Reshaping a nanobody against a DUF4926 protein

The starting design is a nanobody that sits along the strands of its target, a DUF4926 domain-containing protein from Cyanobacteriota. Every structure and outcome here comes from prediction, and nothing has been measured.

Target: MSKKIKIGEQVTLVENLPDLGLFRGQVGTVVQEYEPGVYDVEFRFLSGRDQLIVTTLRSGMLMPLHPVKR

Starting nanobody: QVQLVESGGGLVQAGGSLRLACIASGRTVSDYTIAWFRQAPGKEREFVAAILRKSDYTYYGESVKGRFTISRDNAKNTVYLQMNRLKPEDTAVYFCAADPDPFIIIDDQNGWTFWGQGTQVTVSS

Here is the predicted structure of the unmutated complex.
Amino acid sequence: MSKKIKIGEQVTLVENLPDLGLFRGQVGTVVQEYEPGVYDVEFRFLSGRDQLIVTTLRSGMLMPLHPVKR
Amino acid sequence: QVQLVESGGGLVQAGGSLRLACIASGRTVSDYTIAWFRQAPGKEREFVAAILRKSDYTYYGESVKGRFTISRDNAKNTVYLQMNRLKPEDTAVYFCAADPDPFIIIDDQNGWTFWGQGTQVTVSS
Repeated sequence: MSKKIKIGEQVTLVENLPDLGLFRGQVGTVVQEYEPGVYDVEFRFLSGRDQLIVTTLRSGMLMPLHPVKR
Repeated sequence: QVQLVESGGGLVQAGGSLRLACIASGRTVSDYTIAWFRQAPGKEREFVAAILRKSDYTYYGESVKGRFTISRDNAKNTVYLQMNRLKPEDTAVYFCAADPDPFIIIDDQNGWTFWGQGTQVTVSS
């Protein structure tokens, strides 16, 4: 199944990026497509670093988060 | 190496408006994420607004959201901060900052590489 990544969508990291303080399963929001297949993704740290972080990630590093039932 | 110069500061009455400019030289401004920070006397530097490199995507601090607008004019190599409905608590030295890295901690002043010298904004009651 092909991945579909949309602006404004929540995504998770598929592997650790420890040099950036980001970890697999961490949830971010796609803010723009910087170039084809490459996205700027916003993360908010809730522990250790209460910071707003933006970084550029290839689509292969991201998994769309499934909708949560209400 | 990018050089940043702020302008447009001054004295304004509460409720008024000012437009700050962050004029970049040496490098193309759109290759950098640009932010405004401000520092009031006796306080730490506080994040105000940012615009992402090569895009129109923007961020705002909660205290200025809805009142301030950041924008970029690539032809003038300049980033602007339009400040509306100014309050006395907006009084501060305003600094622009730039960072070329693909990883940025937006609201942490320590994550920004290049800084201007600042421009004073004073809002009187």

Numbering is sequential along each chain, with no antibody scheme. The nanobody's CDR3 loop lies like an extra strand, with P102, I104 and I106 making backbone hydrogen bonds to target T56, V54 and L52. Its CDR2 loop covers the neighbouring surface, including target V31, Q32, Y34, D40 and E42. All replacements are in the nanobody. Each mutant is built on and compared with the reference, the best design so far.

What do R53Y, I104Y and D107N do together? R53 touches target Y34, salt-bridges D40 and hydrogen-bonds to T56, while I104 and D107 bond to the backbone of target V54 and L52. The mutant underperforms in silico and has no reliable pose. Losing the salt bridge may contribute, but the three replacements cannot be separated.

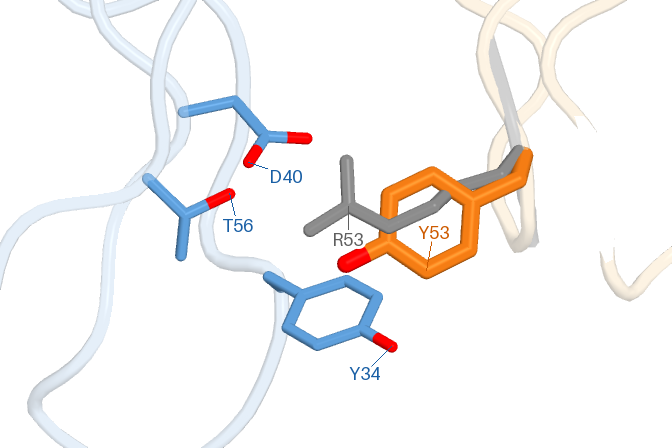
R53Y is overlaid on the reference pose by target Y34, D40 and T56, with the old side chain gray, the new orange and the target blue. Throughout, dashed lines are the polar contacts of just the one model drawn; the text follows the consensus of the predictions, so the two can differ.

How about I104W with I105G in CDR3? I104 pairs with target V54, and I105 rests against target Q51 and I53. This mutant underperforms by a wide margin and cannot be placed with confidence. A bulky ring beside a flexible glycine may unsettle the strand pairing.

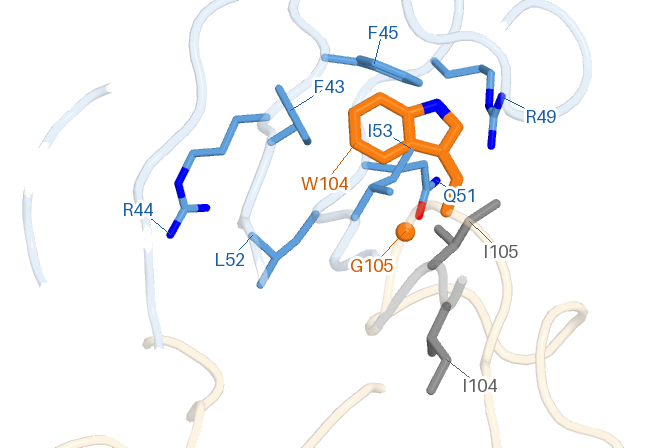
I104W and I105G are overlaid on the reference pose near target Q51, L52 and I53.

What follows from S55G and Y57D in CDR2? S55 hydrogen-bonds to target Q32, and Y57 lies on target V31. The pair underperforms heavily in silico, leaving the pose uncertain. Glycine gives up a hydroxyl, and aspartate could be repelled by target E42.

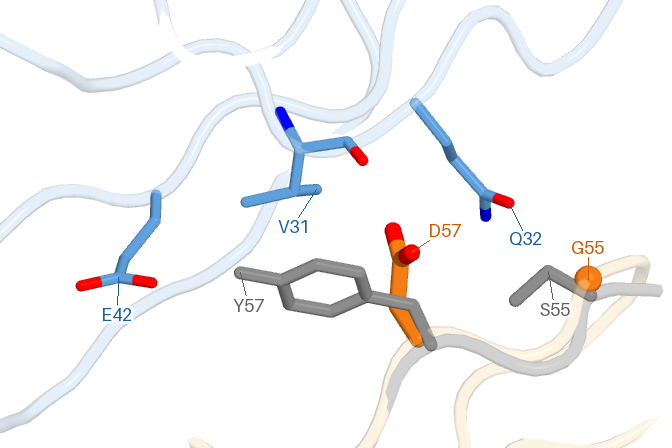
S55G and Y57D are overlaid on the reference pose near target V31, Q32 and E42.

What if CDR2 takes L52V and Y57W? Nanobody L52 touches target V54, while Y57 meets target V31. The result greatly underperforms the reference. No dependable pose emerges, so a poor fit of the shorter valine or the broader ring is only a guess.

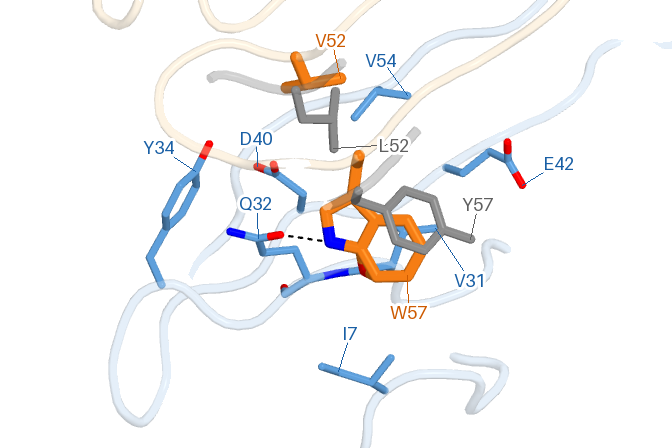
L52V and Y57W appear with target V31, Q32, E42 and V54.

How do Y57K and P102S fare? Y57 covers target V31, and the P102 backbone bonds to target T55 and T56. The mutant outperforms in silico and becomes the reference. K57 still touches V31 and S102 still pairs with T56, though the T55 bond drops out, as do R53's contacts with target Y34 and D40. Lysine may suit the acidic surroundings, but the contacts do not explain the gain.

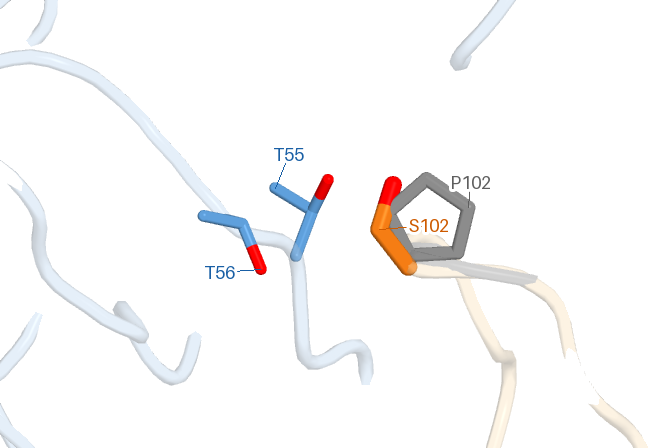
P102S is shown beside target T55 and T56.

What comes of P100N, I104V and D107N in CDR3? P100 has no lasting contact, I104 pairs with target V54, and D107 touches target Q51 and bonds to the target L52 backbone. In silico the trio outperforms the reference, and all three carry forward. N100 makes no steady contact and V104 keeps the pairing. N107 adds a bond to the backbone of target D50, a plausible benefit because asparagine can donate hydrogen bonds where aspartate cannot.

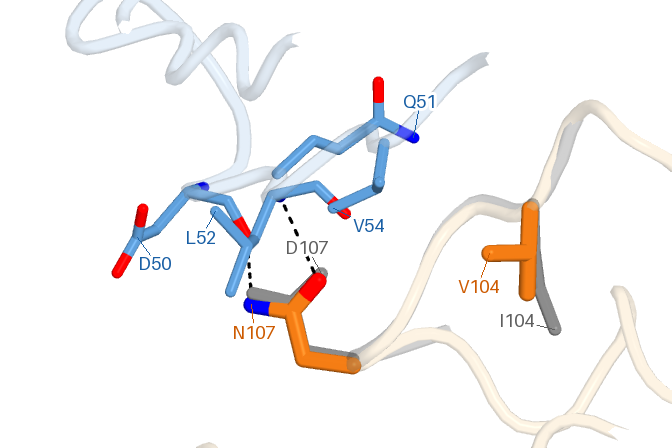
D107N and I104V appear with target D50, Q51, L52 and V54.

What happens with L52Y, F103W and N107W? Nanobody L52 touches target V54, F103 nestles among target L20, I53 and T55, and N107 engages target D50 through L52. The mutant underperforms severely, with no trustworthy pose. Three larger side chains may crowd the interface.

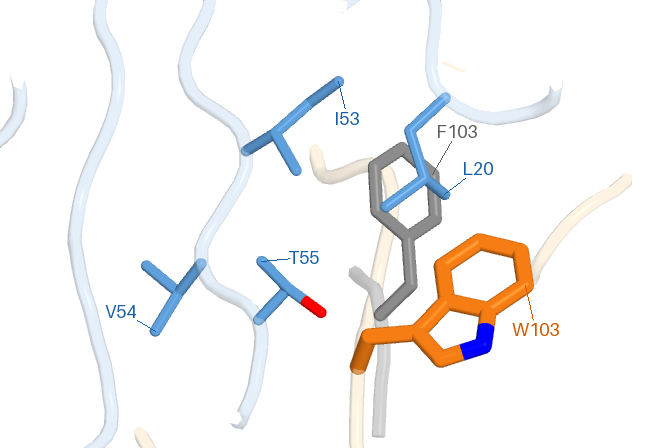
F103W is shown with target L20, I53, V54 and T55.

Where do F103I, V104F and I105V lead? F103 contacts target L20, I53 and T55, V104 pairs with target V54, and I105 touches target Q51 and I53. Together they underperform by a large margin in silico. I103 loses I53 and V105 loses Q51, while F104 leans on V54 and nanobody L52 leaves it. New contacts, including N107 against target L52, apparently fail to offset the thinner packing.

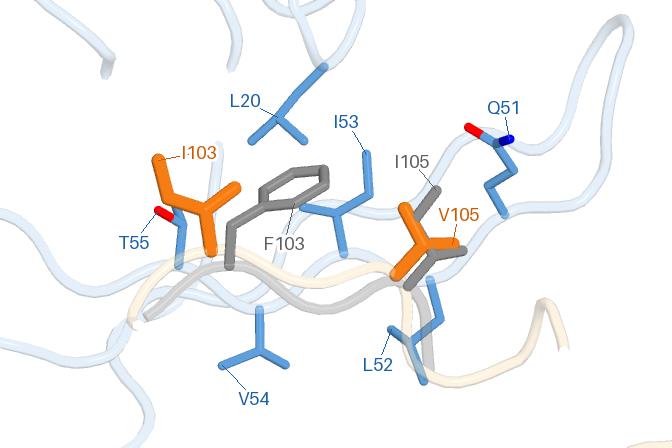
F103I and I105V appear with target L20 and Q51 through T55.

What is the effect of L52F with D108R? Nanobody L52 touches target V54, and D108 in CDR3 has no steady partner. The mutant underperforms in silico. F52 also reaches target V31, Q32 and D40, and R108 bonds to the target D50 backbone, but Y59 stops packing against target E42 and V54. The added contacts may come at that neighbour's expense.

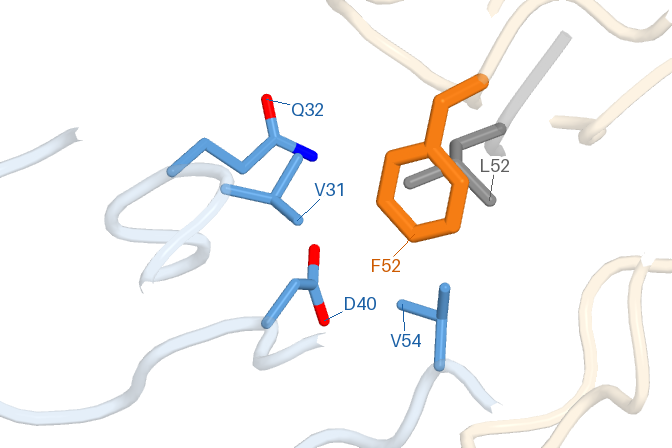
L52F is shown among target V31, Q32, D40 and V54.

How does the design respond to Y59G and S102L? Y59 in CDR2 hydrogen-bonds to target E42 and lies across target E42, L52 and V54, while the S102 backbone bonds to target T55 and T56. It underperforms drastically and finds no convincing pose. Removing the ring probably leaves a gap, although leucine may share the blame.

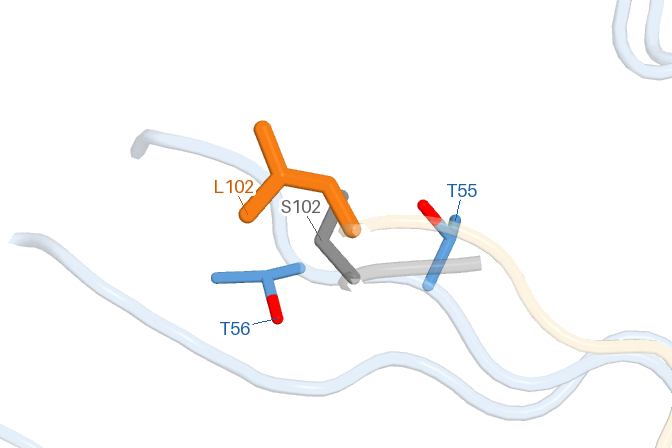
S102L is shown beside target T55 and T56.

What about S55N, Y59L and I105T? S55 now rests on target Q32, Y59 spans target E42, L52 and V54, and I105 meets target Q51 and I53. This combination greatly underperforms in silico, and its placement is uncertain. One possible cause is that leucine cannot replace the hydrogen bond to E42.

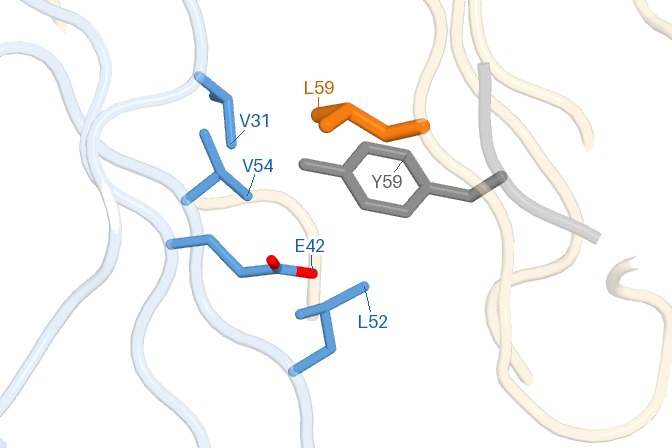
Y59L appears with target V31, E42, L52 and V54.

And Y59W with I105R? Y59 bonds to target E42 and covers target L52 and V54, and I105 touches target Q51 and I53. The mutant outperforms in silico and takes over as the reference. W59 keeps the hydrogen bond and both hydrophobic contacts, and R105 retains I53. K57 gains a salt bridge to E42, and nanobody L52 gains target Q32 and D40. Like tyrosine, tryptophan offers a ring and a hydrogen-bond donor, which may be why it fits, though neither replacement is tested alone.

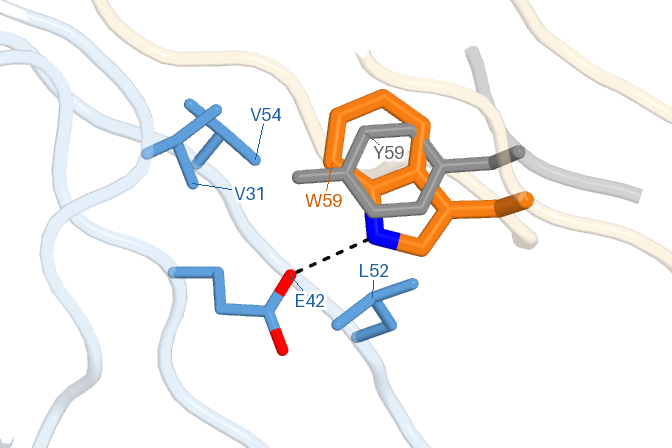
Y59W appears with target V31, E42, L52 and V54.

What do V104F and I106M bring? V104 pairs with target V54, while I106 pairs with target L52 and presses against both residues. The mutant underperforms by a long way. The backbone bonds survive and F104 touches V54, but M106 loses it. Nanobody L52 also leaves target D40, and N107 stops packing against target L52. Strand pairing alone seems insufficient without well-fitted side chains.

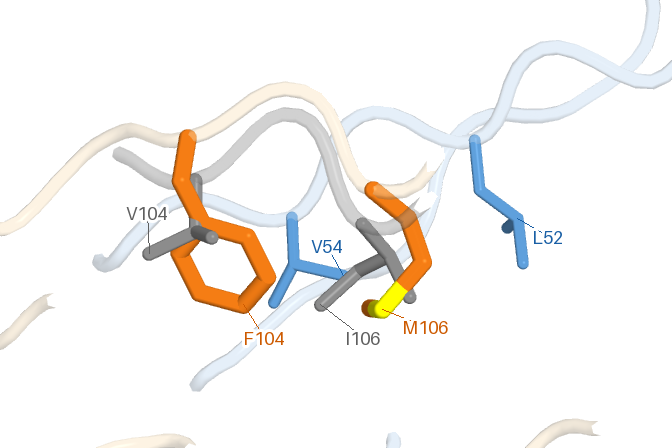
V104F and I106M are shown against target L52 and V54.

How do R53N and N107R play out? In this reference, R53 again salt-bridges target D40 and contacts Q32, Y34 and T56, while N107 holds target D50 through L52. In silico the pair underperforms sharply. N53 bonds to Q32 and Y34 but loses D40 and T56, and nanobody L52 also loses D40. R107 gives up the bonds to the target backbone and sits near target R44. Lost attraction and new repulsion probably both count.

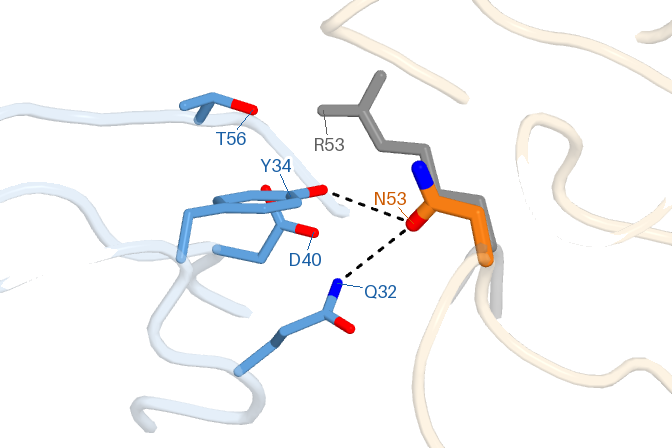
R53N appears with target Q32, Y34, D40 and T56.

What changes with L52S and F103L? Nanobody L52 now lies against target V31, Q32 and D40, and F103 against target L20, I53 and T55. The mutant underperforms heavily. S52 only grazes V31, and L103 keeps just I53. Although S55 picks up Q32 and W59 picks up V31, the smaller side chains likely leave both patches underfilled.

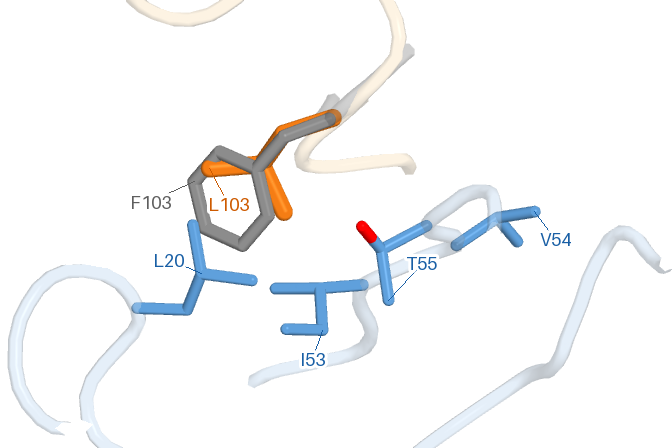
F103L is shown with target L20, I53, V54 and T55.

What results from S102G, F103V and V104I? The S102 and V104 backbones bond along target V54 through T56, and F103 touches target L20, I53 and T55. The trio underperforms in silico. Strand pairing persists, but G102 loses the T55 bond, V103 reaches only L20, and nanobody L52 loses target D40. Reduced packing and a looser loop are both plausible causes.

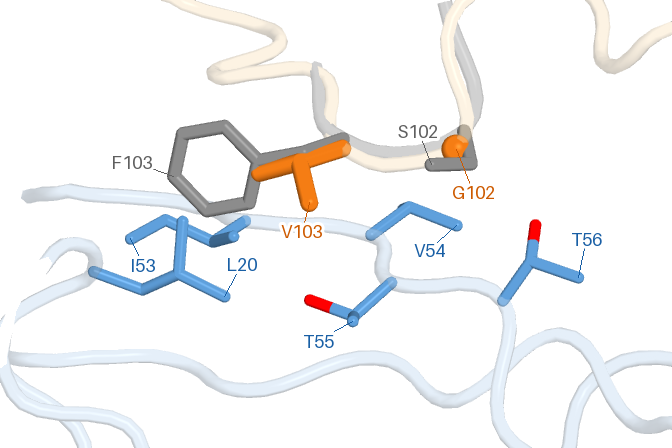
S102G and F103V appear with target L20 and I53 through T56.

How do K54G, W59Y and S102P compare with the reference? K54 in CDR2 rests on target Y34, W59 engages target E42, L52 and V54, and S102 bonds to target T55 and T56. The mutant underperforms in silico. Y59 keeps the tryptophan's partners, but G54 merely brushes target Q32, P102 lacks the T55 bond, and K57 loses its salt bridge to E42. Any of these losses could matter.

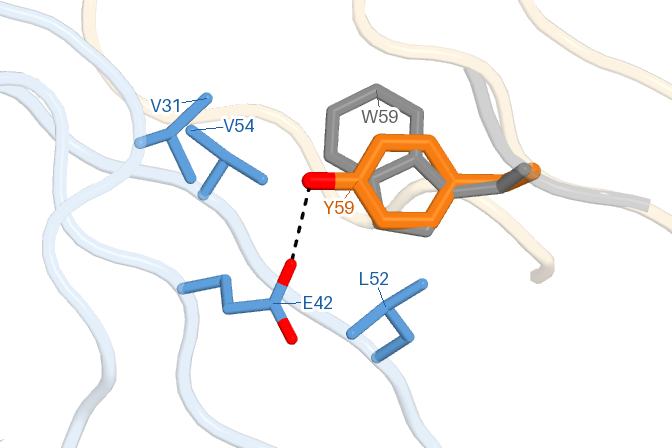
W59Y appears with target V31, E42, L52 and V54.

The best design overall carries Y57K, Y59W, P100N, P102S, I104V, I105R and D107N. It far outperforms the start in silico, and its interface is predicted with confidence.

Final nanobody: QVQLVESGGGLVQAGGSLRLACIASGRTVSDYTIAWFRQAPGKEREFVAAILRKSDKTWYGESVKGRFTISRDNAKNTVYLQMNRLKPEDTAVYFCAADNDSFVRINDQNGWTFWGQGTQVTVSS

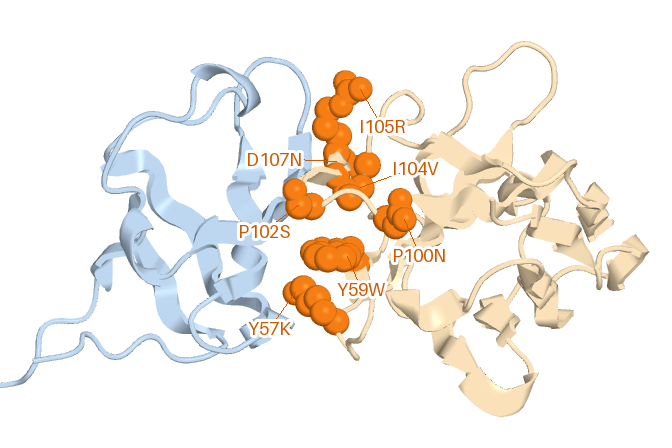
The final complex shows the target in pale blue, the nanobody in pale orange and the replaced side chains as orange spheres.

The predictions favor a binder whose positions 102, 104 and 106 pair by backbone with target T56, V54 and L52. Along that strand they favor phenylalanine at 103 to span target L20, I53 and T55, compact valine at 104, isoleucine at 106, and asparagine at 107 to bond with the target backbone. In CDR2, they favor positive side chains at 53 and 57 facing target D40 and E42, leucine at 52, lysine at 54 against target Y34, and an aromatic hydrogen-bond donor at 59.

Since replacements always come in groups, these single-position preferences remain inferences. With that caution, the predictions argue against shrinking or enlarging the binder's side chains at 52 and 103, putting a bulky ring at 104, removing the ring at 59 or the charge at 53, introducing glycine into the paired strand, or placing a positive charge at 107 near target R44.